Ribosome-binding factor A from Gammaproteobacteria offers a binder a chemically mixed surface. Leucine and isoleucine side chains lie among arginines and glutamates, spread over helices, strands and loops. A partner has to cover the greasy parts without burying an unpaired charge, all within the limits of its own fold.

The target sequence is: MQGVDRTRRVAQAIAEELPAALREVKDPRVTGLITIHGVTVSRDLGVAKVRFDVLGGADTAAAVAGLHHAAGFLRSRLATALRLRRMPELRFELDPPSRIEDLLRRIGAEGGAA

We start from this 72-residue minibinder: MERKIHLLNDDGIPHTIKVKYDDGYVYIIYYDEDGFMLSATKFEAEPEAFMKTFEHVARELRREGIEVLALQ

Predicted structure:
């Protein structure tokens, strides 16, 4: 489980700090309510895939472009804040929650009750 | 202890769910075709819950109409 724990911990840390880092982005395309649906990190810790959605009907194409433009800044900001020896490169994807992910989340919550 | 479910996601792309028991927790971990972890959850449980959870996950996937390719 050690490899899974490390990638999950890094992903969790990124997800927790990313909203603060996003507030520092000055690109006007990065506006509105950006909801982070999840962060996943590749097994070699080289890439962090950030899945997000934009609430309030904002222009999703503009948000994707703005996040892509800001990715280097966000990566550096997170590397500093989280003190990671290996800070993954950020990849932003517009990704509404899948029903498989929702199903697994429900089973996990039920398992705690069972 | 760990077992895997191989499935097709809603776009017909092979994905994997791993169910694992380690150190007092059952883990349910979902991976895409390239090995990126898409989600992970865990709950505290006794070892007996491992196979029950694995079977429950497989059963719920089939109930939702998700194509299960193999159980490993």

All structures and effects here come from computer predictions, with nothing measured at the bench. Each mutant is built on, and compared with, the best design so far, which we call the baseline.

In the starting model, the binder's Ile17, Ile28, Tyr30, Val57 and Leu61 cover a hydrophobic stretch of target helix made of Ile100, Leu103, Leu104 and Ile107. The binder's Asp10 and Glu64 form salt bridges with the target's Arg99.

## Mutant 1: position 37

It would seem that phenylalanine in place of Met37 leaves predicted affinity about where it was. The binder shifts on the target, but neither side chain finds a lasting contact from this loop position. The baseline stays.

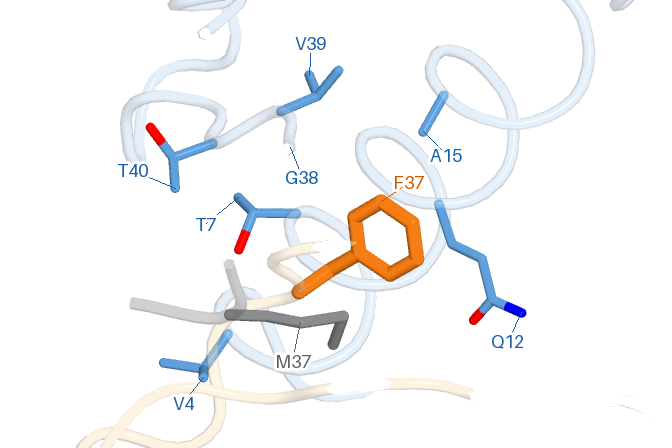
Phenylalanine in place of Met37 near the target's Gln12, Ala15 and Gly38, with the old side chain gray, the new one orange and target residues blue. Dashes in these pictures mark polar contacts in a single prediction; some don't hold up in repeat predictions, and the text doesn't count them.

## Mutant 2: positions 29, 30 and 36

The likely effect of valine in place of both Ile29 and Tyr30, with glutamine in place of Phe36, is weaker predicted binding. The model can no longer place the binder reliably. Ile29 has no regular partner, but Tyr30 covers the target's Ile100, Glu101 and Leu104, and Phe36 rests on its Lys49. Losing both rings may remove too much contact surface.

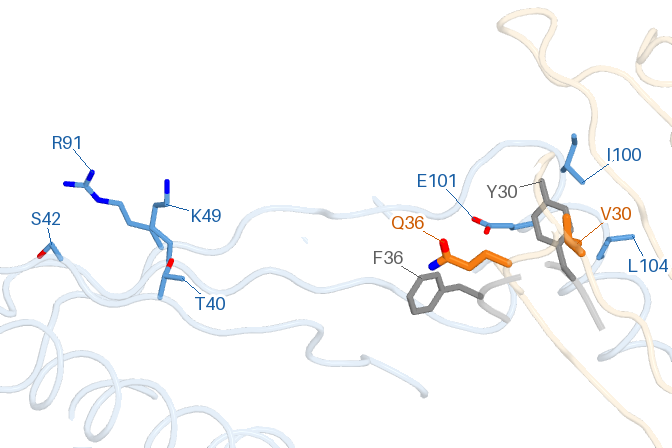
Valine in place of Tyr30 and glutamine in place of Phe36, with the target's Lys49, Ile100, Glu101 and Leu104.

## Mutant 3: positions 20 and 38

By the model's reckoning, the mutant with arginine in place of Lys20 and isoleucine in place of Leu38 binds about as well as the baseline. Strand position 20 stays out of the interface. Leu38 grazes the target's Arg51 and Glu101, while isoleucine settles against Glu101, apparently to little effect. We keep neither change.

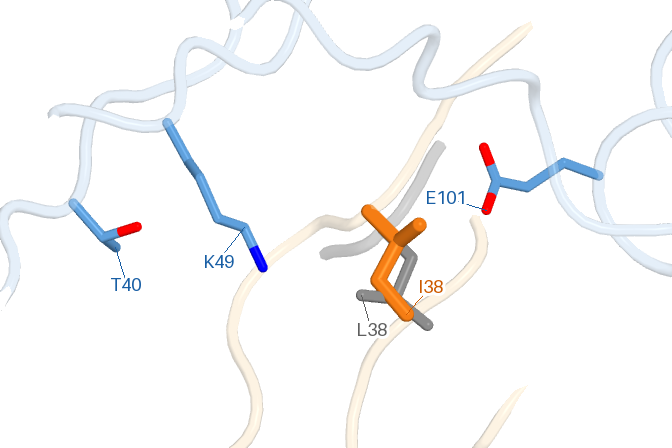
Isoleucine in place of Leu38, with the target's Thr40, Lys49 and Glu101.

## Mutant 4: positions 37, 42 and 56

With phenylalanine in place of Met37, alanine in place of Lys42 and arginine in place of His56, predicted binding goes up. The binder shifts, and Phe37 now lies against the target's Ala15, Ile36 and Gly38, with a backbone hydrogen bond to Gln12. Ala42 only brushes the target's Leu33. On the binder's helix, Arg56 keeps histidine's contact with the target's Ile107 and adds a salt bridge to Glu110.

Phe37 alone made no difference, so the other changes seem to matter, though their shares are unclear. All three enter the baseline.

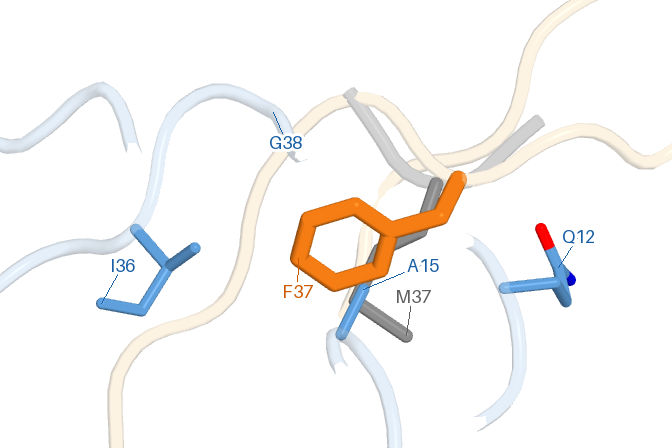
Phenylalanine in place of Met37, with the old binder laid onto the new pose, beside the target's Gln12, Ala15, Ile36 and Gly38.

## Mutant 5: positions 9, 39 and 56

It would seem that serine in place of Asn9, leucine in place of Ser39 and alanine in place of Arg56 leave predicted affinity far lower. No dependable binding arrangement emerges. Asn9 only skims the target's Ile100, but Ser39 sits against its His37 and Glu101, where leucine may be too bulky. Alanine also cannot replace Arg56's salt bridge, so the loss has several possible causes.

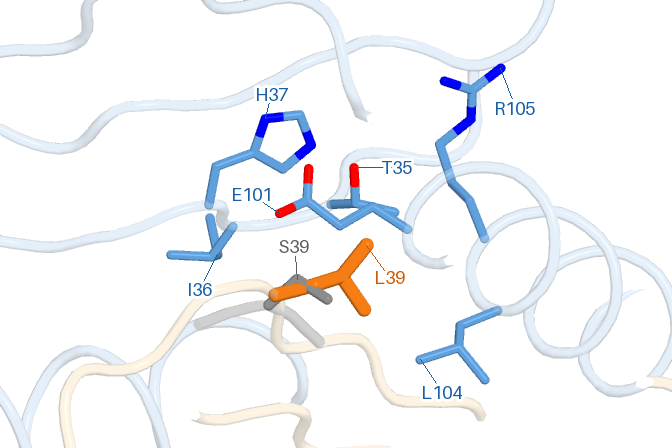
Leucine in place of Ser39, with target residues including His37, Glu101 and Leu104.

## Mutant 6: position 15

Glutamine in place of His15 is expected to make binding neither stronger nor weaker. Histidine has no consistent partner on this strand, and glutamine just reaches the target's Ile100, probably too lightly to matter. The baseline keeps histidine.

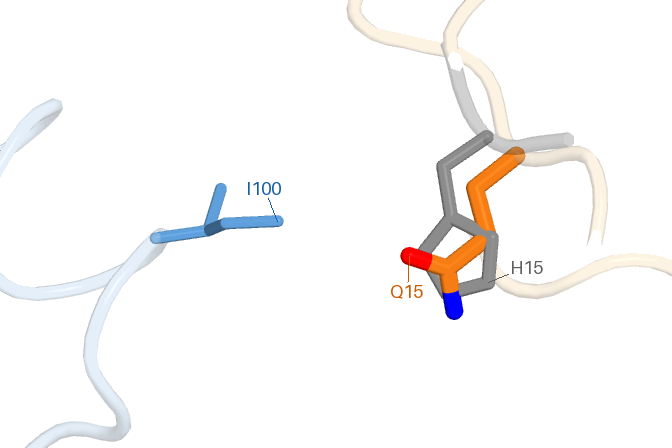
Glutamine in place of His15, near the target's Ile100.

## Mutant 7: positions 18 and 35

By the model's reckoning, arginine in place of Lys18 and aspartate in place of Gly35 make a stronger binder. The contacts at these positions don't explain it: strand residue 18 stays clear of the target, and loop residue 35 keeps its backbone hydrogen bond to the target's Gln12. Elsewhere, the binder's Tyr31 gains contact with the target's Glu16, hinting at an indirect effect. Both changes carry forward.

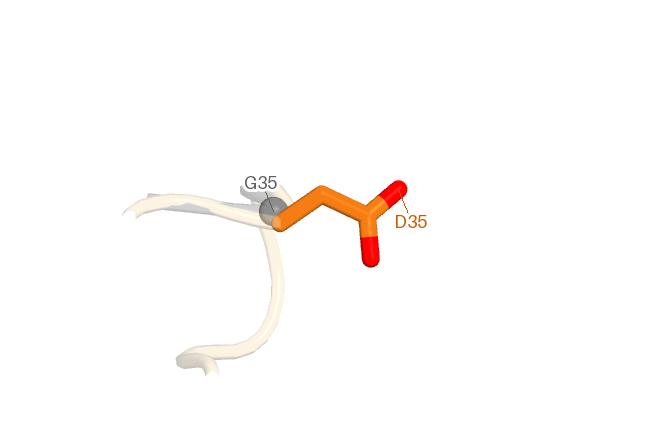
Aspartate in place of Gly35, with no target residue close enough to be drawn.

## Mutant 8: position 30

With arginine in place of Tyr30, predicted binding rises sharply. Tyrosine lies across the target's Ile100, Glu101 and Leu104. Arginine gives up Leu104, keeps Ile100 and forms a salt bridge with Glu101. This strand position faces both grease and negative charge, which plausibly suits a long hydrocarbon stem with a positive tip. The valine of mutant 2 offers neither reach nor charge.

The binder's Thr41 also gains a hydrogen bond to the backbone of the target's Ile34. This becomes the baseline.

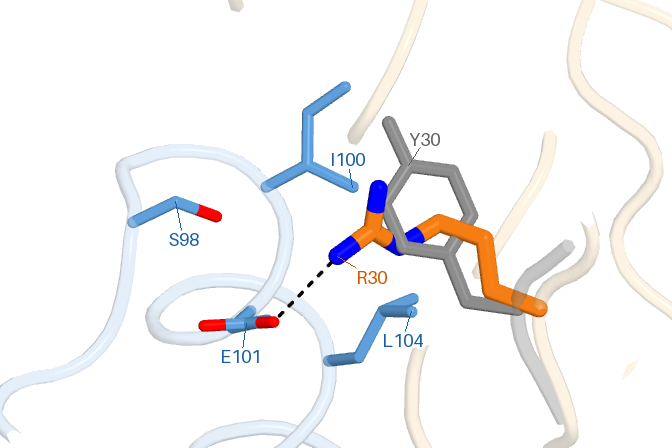
Arginine in place of Tyr30, with the target's Ser98, Ile100, Glu101 and Leu104.

## Mutant 9: positions 10, 31 and 42

It would seem that tyrosine in place of Asp10, glutamine in place of Tyr31 and phenylalanine in place of Ala42 leave predicted affinity roughly unchanged. Tyr10 trades a salt bridge with the target's Arg99 for a hydrogen bond and contact with Arg99 and Ile100. Gln31 keeps the hydrogen bond to the target's Glu16 but loses the ring's packing. Phe42 reaches the target's Pro19, Leu22 and Arg23, while the binder's Ile66 loses its contacts. Gains and losses may cancel, and the baseline stays.

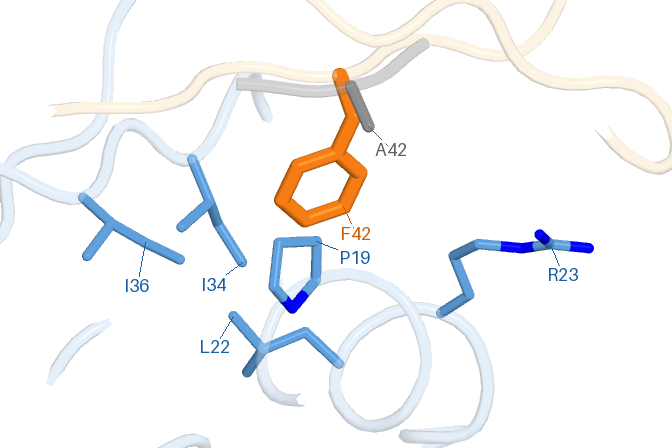
Phenylalanine in place of Ala42, with target residues including Pro19, Leu22 and Arg23.

## Mutant 10: position 28

The likely effect of lysine in place of Ile28 is weaker predicted binding. From its strand, isoleucine presses against the target's Leu104. Lysine instead hydrogen-bonds to the backbone of Leu104 and Ile107, and the binder's Thr41 loses its hold on the target's Leu33 and Ile34. The new bonds probably cannot repay the cost of putting a charge in a hydrophobic spot.

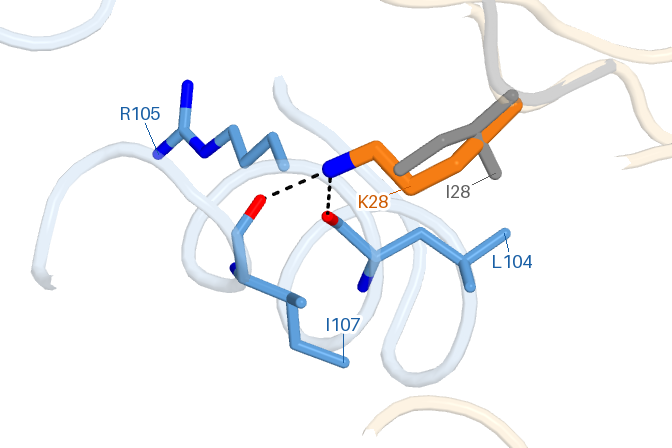
Lysine in place of Ile28, with the target's Leu104, Arg105 and Ile107.

## Mutant 11: positions 34, 40 and 56

By the model's reckoning, tyrosine in place of both Asp34 and Ala40, with leucine in place of Arg56, makes a much weaker binder. Loop position 34 remains out of contact. Tyr40 keeps the backbone-to-backbone hydrogen bond with the target's Ile36 and adds side-chain contact with Pro19, Leu22 and Ile36, but the binder's Tyr31 loses the target's Glu16. Leu56 forfeits the salt bridge to the target's Glu110. Both position 40 and position 56 are suspects.

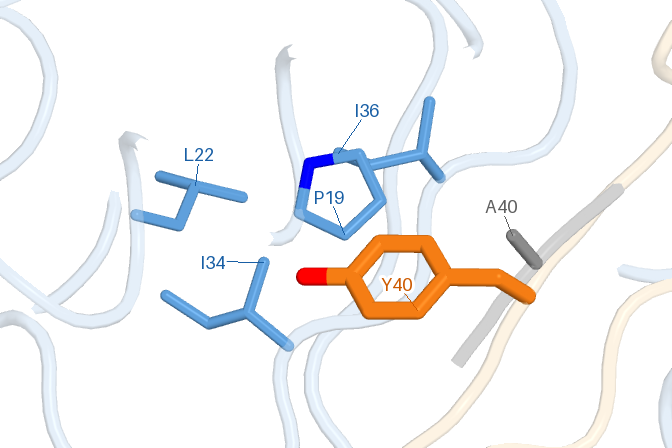
Tyrosine in place of Ala40, with the target's Pro19, Leu22, Ile34 and Ile36.

## Mutant 12: position 40

With phenylalanine in place of Ala40, predicted binding falls steeply. The ring meets the same target residues as tyrosine did, and the backbone bond survives. Yet the binder's Tyr31 again loses the target's Glu16, and its Thr41 loses the hydrogen bond to the target's Ile34. Where the two backbones meet so closely, a large ring probably wedges neighboring contacts apart. Touching more of the target need not mean fitting it better.

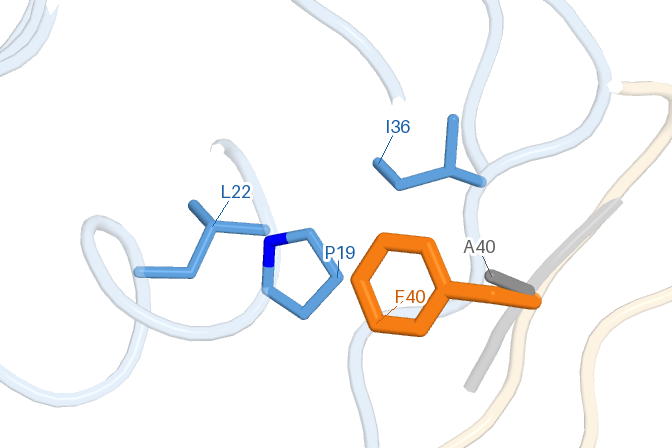
Phenylalanine in place of Ala40, with the target's Pro19, Leu22 and Ile36.

## Mutant 13: position 56

It would seem that histidine in place of Arg56 leaves predicted affinity lower. Arginine lies along the target's Ile107, Ala113 and Ala114, pairs with Glu110 and hydrogen-bonds to the backbone of Ala113. Histidine retains only Ile107. This reversal isolates one change from mutant 4 and suggests that arginine's reach and charge both count.

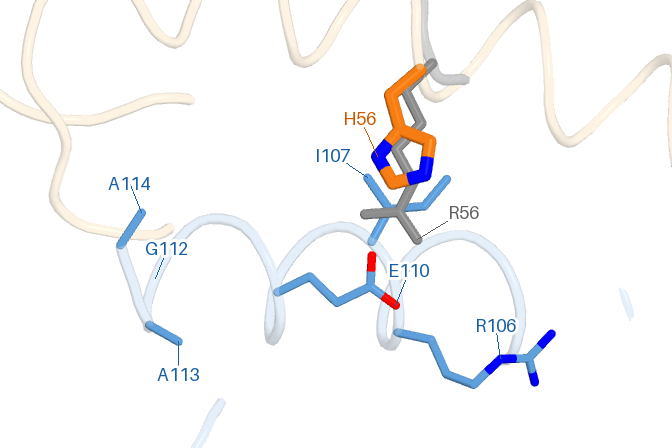
Histidine in place of Arg56, with target residues including Ile107, Glu110, Ala113 and Ala114.

## Mutant 14: positions 38, 59 and 64

The likely effect of aspartate in place of Leu38, lysine in place of Arg59 and arginine in place of Glu64 is much weaker predicted binding. Asp38 brings a negative charge close to the target's Glu101. On the binder's helix, Lys59 loses a faint contact with the target's Ala114, while Arg64 keeps Leu103 but loses the salt bridge and backbone hydrogen bond with Arg99. Mismatched charge at 38, 64 or both is a plausible cause.

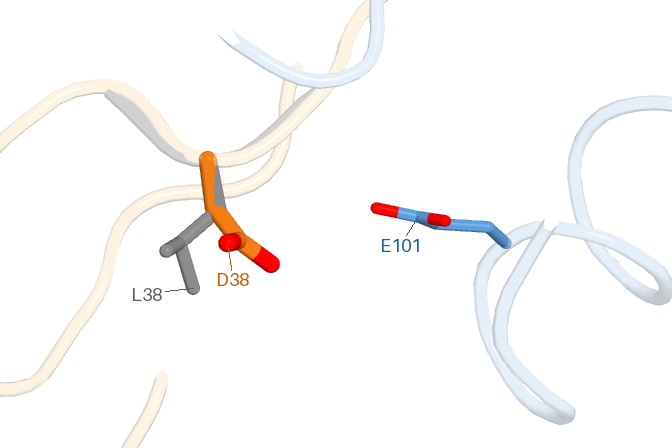
Aspartate in place of Leu38, beside the target's Glu101.

## Mutant 15: positions 25, 34 and 37

By the model's reckoning, isoleucine in place of Tyr25, serine in place of Asp34 and tryptophan in place of Phe37 make a far weaker binder. Ile25 leaves the target's Arg23 and only grazes Ala20, and the binder's Asp23 loses its bonds to that same arginine. Ser34 brushes the target's Arg8. Tryptophan touches more target residues than phenylalanine but loses the backbone hydrogen bond to Gln12. The damage could come from either region.

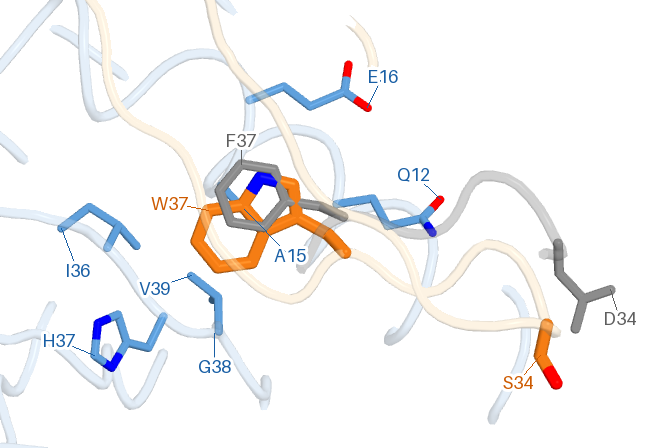
Tryptophan in place of Phe37 and serine in place of Asp34, with target residues including Gln12, Ala15, Ile36 and His37.

## Mutant 16: positions 25 and 56

With leucine in place of both Tyr25 and Arg56, predicted binding goes down. Leu25 keeps contact with the target's Arg23 and adds Ala20, while the salt bridge to Arg23 passes from the binder's Asp23 to its Glu44. Leu56 holds only the target's Ile107. That echoes the histidine result, so position 56 may account for the drop, though Leu25 is not tested alone.

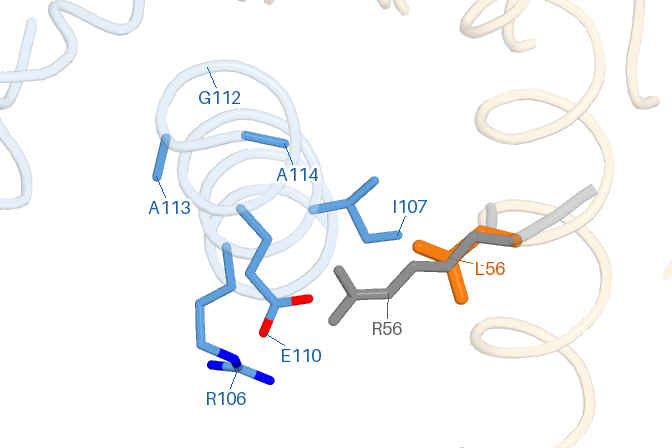
Leucine in place of Arg56, with target residues including Ile107, Glu110 and Ala113.

## Mutant 17: positions 37 and 43

It would seem that isoleucine in place of Phe37 and valine in place of Phe43 leave predicted affinity lower. Ile37 keeps the target's Gln12 and Ala15 and gains Glu16, but leaves Ile36 and Gly38. Val43 keeps the target's Gly108 and gains Leu33, but leaves Gly111 and Gly112. Glycines expose flat stretches of backbone, which rings may cover better than small branched side chains do.

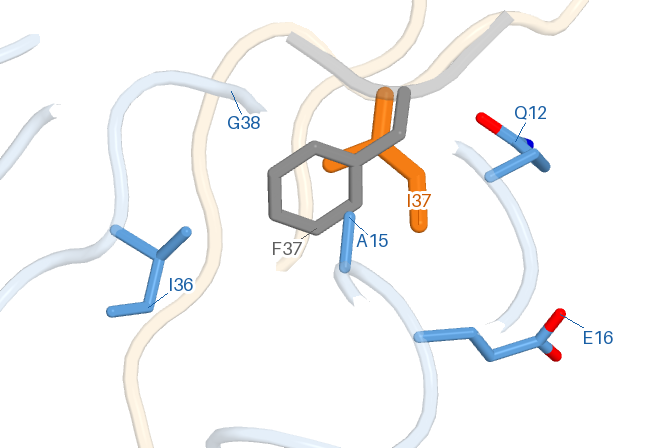
Isoleucine in place of Phe37, with the target's Gln12, Ala15, Glu16, Ile36 and Gly38.

## What the target wants

The best design is mutant 8, predicted with a confident interface to bind far better than the start. It carries Arg18, Arg30, Asp35, Phe37, Ala42 and Arg56.

Its sequence is: MERKIHLLNDDGIPHTIRVKYDDGYVYIIRYDEDDFFLSATAFEAEPEAFMKTFERVARELRREGIEVLALQ

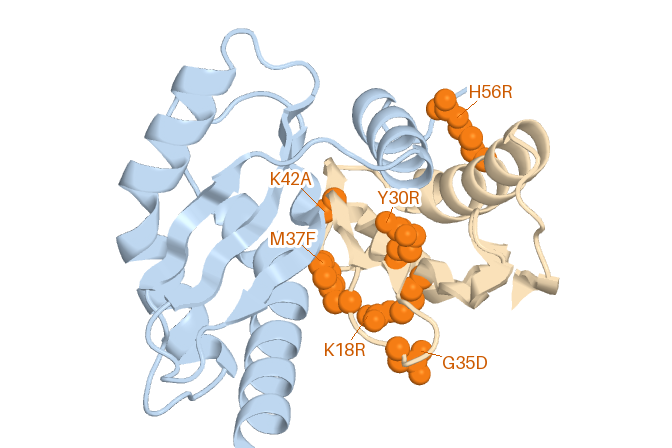
The final complex, with the target pale blue, the binder pale orange and side chains that differ from the start as orange spheres.

The predictions favor a hydrophobic center bordered by matched charges. The binder's Ile17, Ile28, Val57 and Leu61 cover the target's Leu103, Leu104 and Ile107. Arginines at binder positions 30 and 56 have the clearest support, each lying against a target isoleucine while pairing with a glutamate, Glu101 and Glu110 respectively. The binder's Glu64 and Asp10 meet the target's Arg99, though Asp10 appears replaceable.

Binder position 40 seems to need a small side chain where its backbone joins the target's strand at Ile36. Phenylalanines at 37 and 43 and tyrosine at 25 look worth keeping, although their replacements come only in combination with other changes.

The models argue against lysine at binder position 28, an aromatic ring at 40 and shorter side chains at 56. More tentatively, they discourage an acid at 38, near the target's Glu101, and a base at 64, near its Arg99.